The target is a DUF2604 domain-containing protein from Mesorhizobium, possibly just one domain of it.

Target sequence: MKKLNETSTTAAGQATGSKNKITLIIVVNGDPVSVDANVNAPLHTVIGKALEMSGNVGQPPENWELKDAAGNVLDASKKIEDLGLVAGTKLFLSLRAGAAG

Starting antibody Fv, with heavy (H:) and light (L:) chains each numbered sequentially: VH: DVQLQESGPSLVKPSQTLSLTCSVTGDSITNGNWSWIRKFPGNRLEYMGYVWLSGSAYYNPSLKSRISITRDTSKNQYYLDLNSVTTEDTATYYCANRRGTYWGQGTLVTVSA VL: DIVLTQSPATLSVTPGNSVSLSCRASQSVIFMLHWYQQKSHESPRLLIKFANTLESGIPSRFSGSGSGTDFTLSINSVETEDFGMYFCQQLFKQPNTFGGGTKLEIK

This is the structural model for those sequences.
């Protein structure tokens, strides 16, 4: 029974089902939410989802920034997979300095 | 300070649509995500889904196309519609916020011929 | 779906004694787990959020521990008002499933 090899193979980057999705923990001003994200998508796609899930709708997504656990601001234009993010990674989402109205 | 209250019928016939209302006071429903959860006889809880400001909703796949969760921000209410009910949908239905800090008192809905 | 298995199903205790309730997840939920209490004819009440954080207004005799797949709710010196059902809920993946519950009853 050779099940393992045939379930993951795709041509032209068309992955099967949820293989290309990971769950990230996004802490929005101290409130963690779980966001499912496509690893082939830019990281900024996570910001809007996290804001909706946490009920933070007063500021547009561009006024927010994501940091890793070490405090480094991440380049949200990069693909999630290119940033080395894996399932369960905790990122911190907060308003940029001076964005609070 | 935030309070949630379920309202709607306590008896629904099989094949009909179960429709419930959650009235929210003490906060605007635009300030969060609002859920429906049900408790079956035998103490099993099922997370049914939630809705947020954009009108987007998440639905438990176990309910598939039978469920709809909507809201009316002018009335500060959100709603559950469950289509094509059977006796297996008999449960106590709760509205709650996503964080689980506020719950309604629950309403028993019996599905019976 | 992530399955949460709570044990024991029923726990009988004399008031004043301490107890521990178990919740085991079928896959890791990291720390994304809540504990609720539900007494007869009442709504669920959040006790512990995110594995180990006590909700505001909950007595300090309640505590939570664990991560990954194994979680514990501890009640030091059980009081008569603590009897009822206890549920865990995971918030890591949708649907945010609940455990089957543990009934805490007087011995």
């Amino acid at each position: 029974m050779k099940k393992l090899n045939e379930t993951s193979t795709t041509a032209a980057g068309q992955a099967t089902g949820s293989k290309n999705k990971i769950t990230l923990i996004i802490v929005v001003n101290g409130d963690p939410v779980s966001v499912d994200a496509n690893v082939n998508a830019p990281l900024h796609t996570v910001i809007g989802k996290a804001l909706e899930m946490s009920g933070n709708v007063g500021q547009p997504p561009e006024n927010w920034e994501l940091k890793d656990a070490a405090g480094n601001v991440l380049d949200a234009s990069k693909k999630i997979e290119d940033l080395g993010l894996v399932a369960g990674t905790k990122l911190f989402l907060s308003l940029r300095a001076g964005a609070a109205g | 300070d935030v309070q949630l209250q379920e309202s709607g019928p306590s008896l629904v016939k099989p094949s009909q649509t179960l429709s419930l209302t959650c009235s929210v006071t003490g906060d605007s429903i635009t300030n969060g995500n609002w859920s429906w959860i049900r408790k079956f006889p035998g103490n099993r809880l099922e997370y049914m889904g939630y809705v947020w400001l954009s009108g987007s909703a998440y639905y438990n796949p176990s309910l598939k196309s039978r469920i709809s969760i909507t809201r009316d921000t002018s009335k500060n209410q959100y709603y559950l519609d469950l289509n094509s009910v059977t006796t297996e949908d008999t449960a106590t239905y709760y509205c709650a916020n996503r964080r689980g800090t506020y719950w309604g008192q629950g309403t028993l809905v019996t599905v019976s011929a | 779906d992530i399955v949460l298995t709570q044990s024991p199903a029923t726990l009988s205790v004399t008031p004043g004694n301490s107890v521990s309730l178990s919740c085991r997840a079928s896959q890791s939920v990291i720390f994304m787990l809540h504990w609720y209490q539900q007494k007869s004819h009442e709504s669920p009440r959040l006790l512990i959020k995110f594995a180990n954080t006590l909700e505001s207004g909950i007595p300090s005799r309640f505590s939570g521990s664990g991560s990954g797949t194994d979680f514990t709710l501890s009640i030091n010196s059980v009081e008569t008002e603590d009897f009822g059902m206890y549920f865990c809920q995971q918030l890591f993946k949708q649907p945010n499933t609940f455990g089957g519950g543990t009934k805490l009853e007087i011995k």

All structures and effects on binding here are computed predictions, not measurements.

## Round 1: L:F31T

Q: What happens with L:F31T, in CDR-L1?

A: Computed binding goes down sharply. L:F31 lies against target I25, P32 and K90, and with threonine the antibody has no reliable predicted pose. The small, polar side chain probably cannot cover that surface.

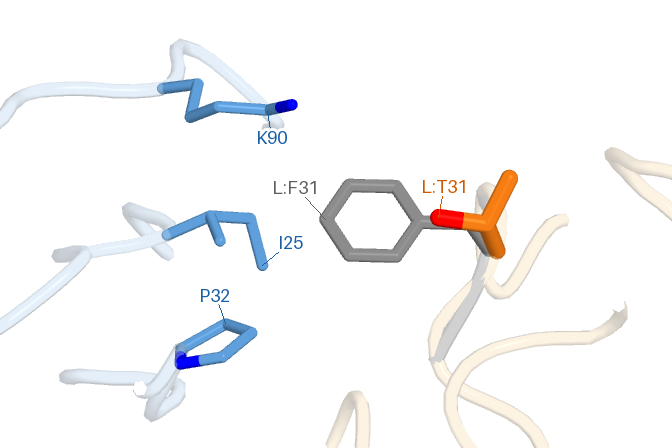
L:F31T overlaid on the parent pose by target I25, P32 and K90, with the old side chain gray, the new one orange and target residues blue. Only one of the repeated predictions is pictured each time, with dashes for its possible hydrogen bonds; the description keeps to bonds found in a majority of the models.

## Round 2: L:I30V

Q: How does L:I30V fare, one position earlier?

A: It ranks far better and becomes the parent sequence. Isoleucine touches target G88, in a loop, whereas valine meets I25, on a strand. H:L53 also gains contact with target E52. Losing one carbon may let the antibody settle more snugly against hydrophobic I25.

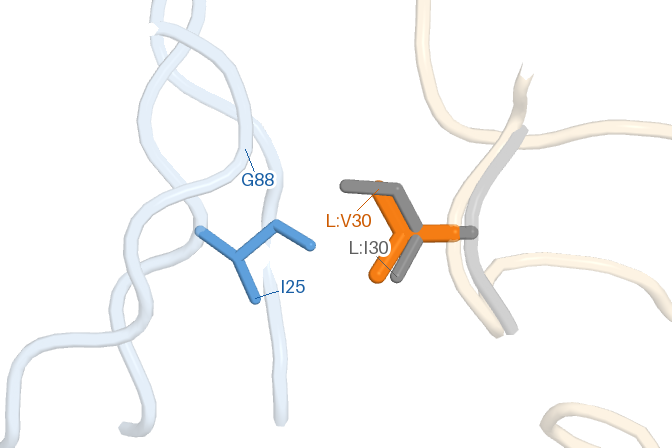
L:I30V with target I25 and G88.

## Round 3: L:F92N

Q: Can CDR-L3 take L:F92N?

A: The change is expected to hurt badly, and no trustworthy pose emerges. L:F92 covers target T23, I25 and G88 while its backbone hydrogen-bonds to S34. Asparagine retains the backbone atoms, so the missing ring is the likely problem.

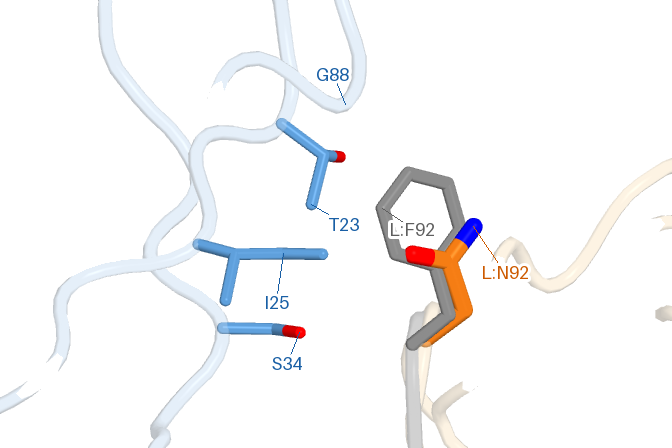
L:F92N overlaid on the parent pose by target T23, I25, S34 and G88.

## Round 4: H:L53H

Q: What does H:L53H do in CDR-H2?

A: Computed binding hardly moves, so leucine stays. It touches target E52, G55 and V57, while histidine keeps only V57. The pose shifts, and a backbone hydrogen bond between H:S54 and target E52 disappears. These contacts appear dispensable.

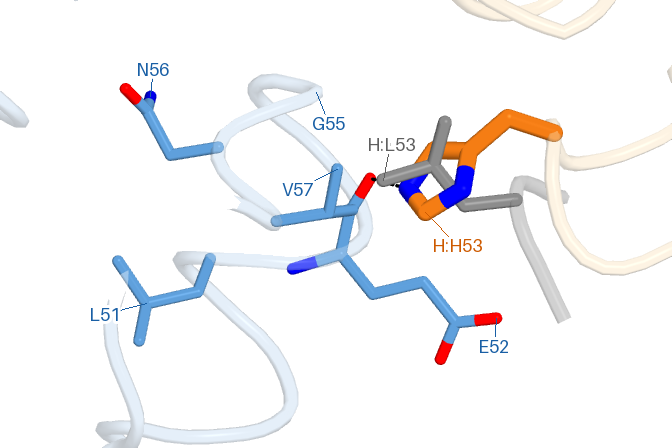
H:L53H with target L51, E52, G55, N56 and V57.

## Round 5: H:T30V

Q: Does H:T30V matter in CDR-H1?

A: It ranks about level and is not kept. Threonine and valine are similar in shape, and both only graze target V57, leaving little to gain or lose.

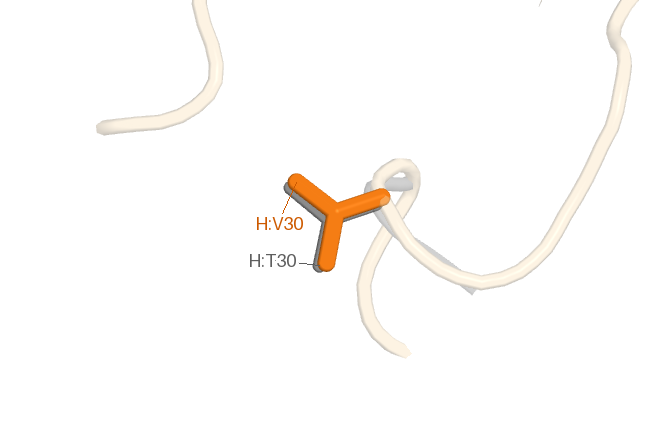
H:T30V, with no target residue near enough to draw.

## Round 6: L:F31R

Q: What about arginine, with L:F31R?

A: This is expected to be a much weaker binder, and its placement is uncertain. Arginine is large, but its positive charge is plausibly a poor match for nonpolar target I25 and P32 and the like-charged K90, all contacted by the original ring.

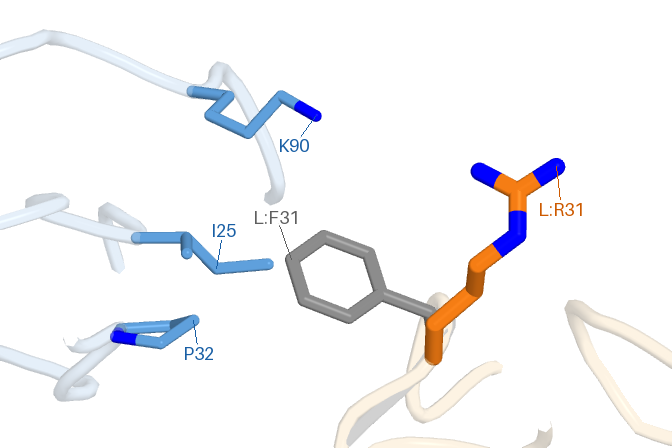
L:F31R overlaid on the parent pose by target I25, P32 and K90.

## Round 7: L:F31M

Q: And methionine, with L:F31M?

A: It ranks far worse. Methionine still reaches target I25 and P32 but loses K90, the pose moves, and the backbone hydrogen bond between H:S54 and target E52 goes. Together, the three replacements suggest that this site needs a broad, rigid ring as well as hydrophobicity.

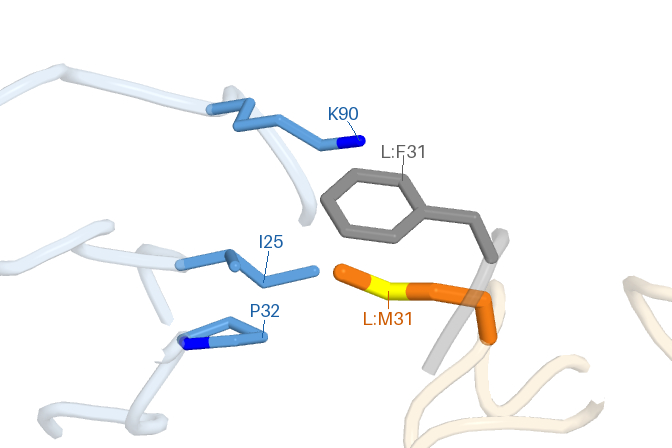
L:F31M with target I25, P32 and K90.

## Round 8: L:F92Q

Q: Where does L:F92Q leave the design?

A: Computed binding falls steeply, with no dependable pose. Glutamine is longer than asparagine, yet its polar amide seems no better at replacing the ring over target T23, I25 and G88.

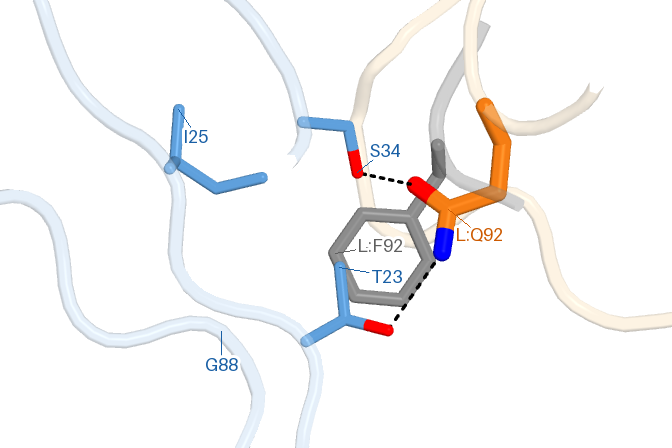
L:F92Q with target T23, I25, S34 and G88.

## Round 9: H:W52F

Q: What comes of a smaller aromatic in CDR-H2, H:W52F?

A: It is expected to help, and joins the parent sequence. Tryptophan rests on target E52, while phenylalanine contacts both E52 and M53 on the helix. As the pose adjusts, H:Y50 also reaches M53, although H:L53 loses its contact with E52 and H:S54 its backbone hydrogen bond there. Better burial of the nonpolar methionine may outweigh those losses.

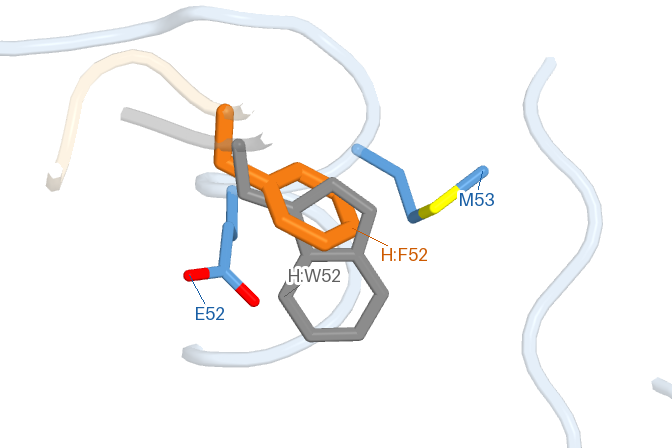
H:W52F with target E52 and M53.

## Round 10: L:F92Y

Q: What does a hydroxyl do, in L:F92Y?

A: The ranking is essentially unchanged, and phenylalanine remains. Tyrosine preserves the contacts with target T23, I25 and G88 and the backbone hydrogen bond to S34. Its extra hydrogen bond to the G88 backbone brings no clear benefit. Set beside the two amides, this points to the ring as the important feature.

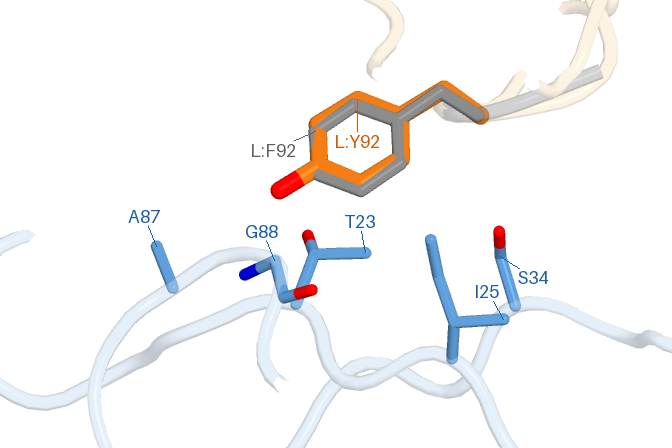
L:F92Y with target T23, I25, S34, A87 and G88.

## Round 11: H:Y50F

Q: What if CDR-H2 loses a hydroxyl, through H:Y50F?

A: Computed binding holds steady, so tyrosine is retained. Either ring sits against target M53, suggesting that the hydroxyl adds little. A salt bridge from H:R98 to target D31 is also lost, at no evident cost.

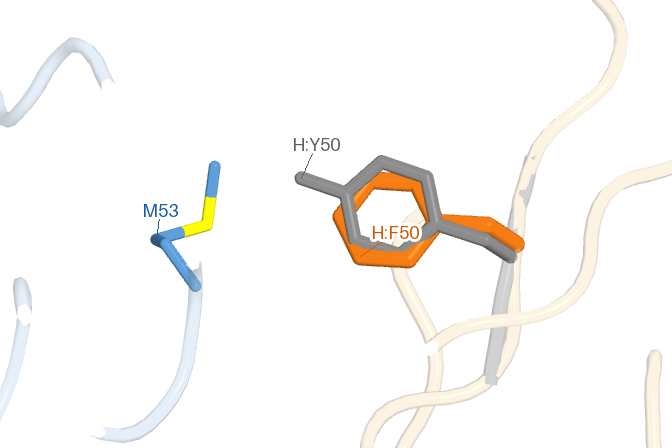
H:Y50F with target M53.

## Round 12: H:N33P

Q: How does CDR-H1 respond to H:N33P?

A: Computed binding goes up, and proline enters the parent sequence. Asparagine hydrogen-bonds to the backbone of target E52 and M53. Proline gives up those bonds and presses against M53, and in the shifted pose H:R98 contacts M53 too. Once again, enclosing this methionine seems worth more than nearby polar bonds.

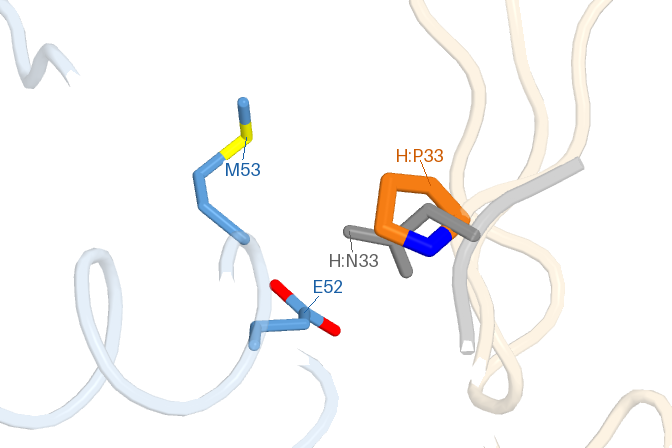
H:N33P with target E52 and M53, the old binder overlaid on the new pose.

## Round 13: H:R99Q

Q: What is the effect of H:R99Q, in CDR-H3?

A: It ranks worse. Arginine forms a salt bridge with target D31 and a hydrogen bond to the backbone of target S54. Shorter, neutral glutamine only brushes D31, and the pose shifts. Both charge and reach probably matter.

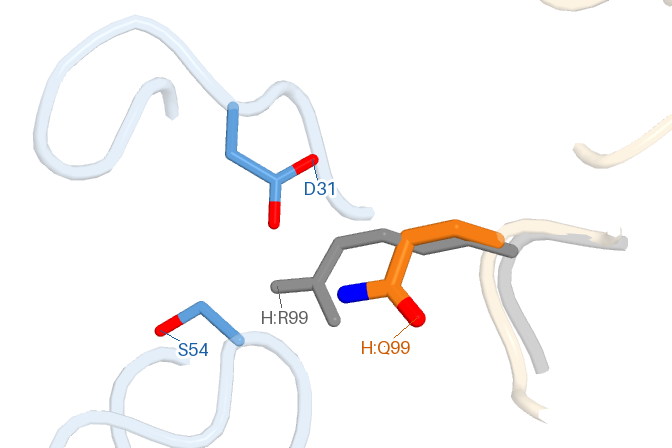
H:R99Q with target D31 and S54.

## Round 14: L:K93P

Q: How does proline do in CDR-L3, as L:K93P?

A: The variant is expected to be a far weaker binder. Lysine only skims target T23, while proline makes no consistent contact and the pose changes. So small a lost contact cannot explain the drop. Proline may distort the backbone beside L:L91 and L:F92, which both hydrogen-bond to target S34.

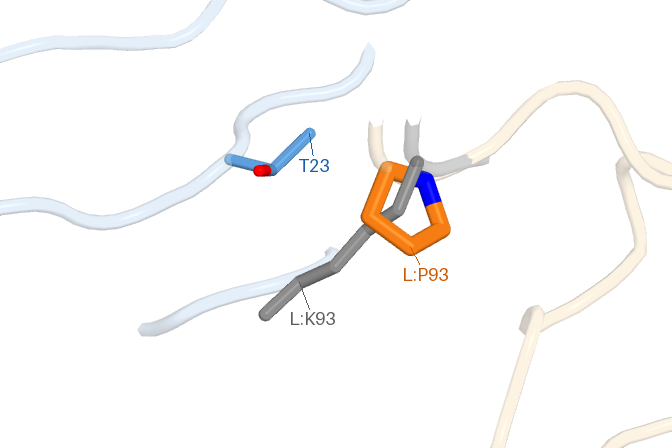
L:K93P with target T23.

## Round 15: L:K93Y

Q: And tyrosine at that position, L:K93Y?

A: It ranks about the same and is not adopted. Tyrosine makes fuller contact with target T23 in a shifted pose, without a clear gain. Lysine itself thus seems unnecessary, which fits a backbone explanation for the proline result.

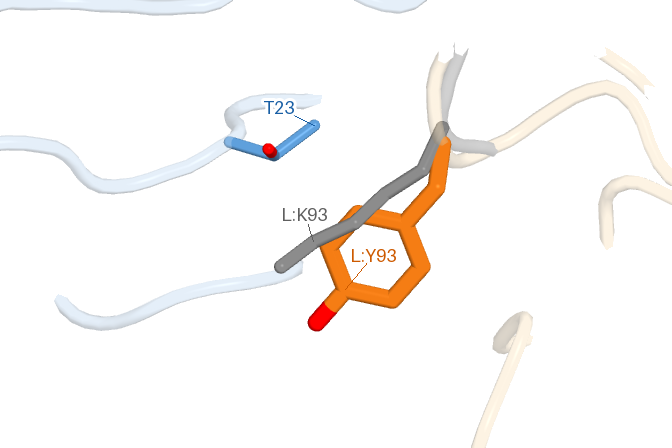
L:K93Y with target T23, the old binder overlaid on the new pose.

## Round 16: H:Y50R

Q: What follows from a charge in CDR-H2, H:Y50R?

A: Computed binding is little changed, and the parent sequence stands. Arginine has only marginal contact with target M53, where tyrosine sat firmly. The pose shifts, H:R98 trades M53 for target S54, and H:R99 loses its hydrogen bond to that serine's backbone. The contacts do not explain why this costs so little.

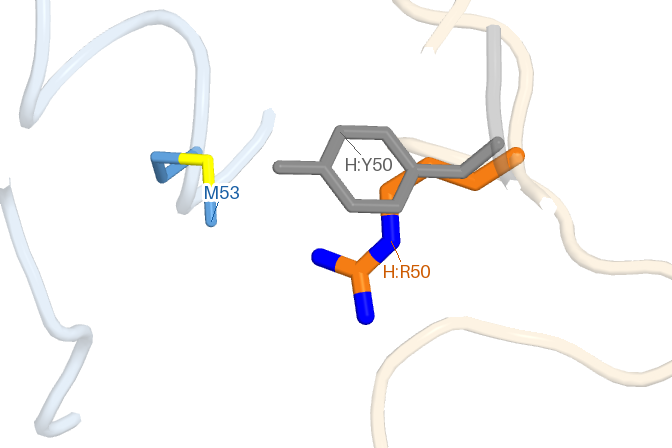
H:Y50R with target M53.

## What the target wants

The best design carries L:I30V, H:W52F and H:N33P. It ranks far better than the starting antibody, and its interface is predicted with confidence.

Final sequence: VH: DVQLQESGPSLVKPSQTLSLTCSVTGDSITNGPWSWIRKFPGNRLEYMGYVFLSGSAYYNPSLKSRISITRDTSKNQYYLDLNSVTTEDTATYYCANRRGTYWGQGTLVTVSA VL: DIVLTQSPATLSVTPGNSVSLSCRASQSVVFMLHWYQQKSHESPRLLIKFANTLESGIPSRFSGSGSGTDFTLSINSVETEDFGMYFCQQLFKQPNTFGGGTKLEIK

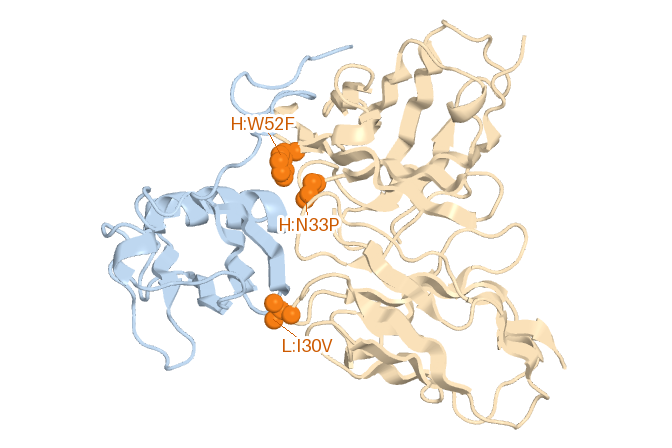
The final complex, with the target pale blue, the binder pale orange and the changed side chains as orange spheres.

On the target's strands, the predictions favor aromatic cover around I25 and P32: phenylalanine at L:31, phenylalanine or tyrosine at L:92, and compact valine at L:30. L:M32 and L:F50 add to this patch, though neither was varied, and the backbones of L:91 and L:92 hydrogen-bond to target S34.

On the helix, they favor nonpolar side chains fitted around target M53, with proline at H:33 and phenylalanine at H:52. Target D31 is best paired with arginine at H:99. H:30, H:50 and H:53 tolerate the changes tried.

The predictions argue against losing the ring at L:31 or L:92, neutralizing H:R99, or placing proline at L:93. An extra contact or hydrogen bond alone does not reliably raise computed binding.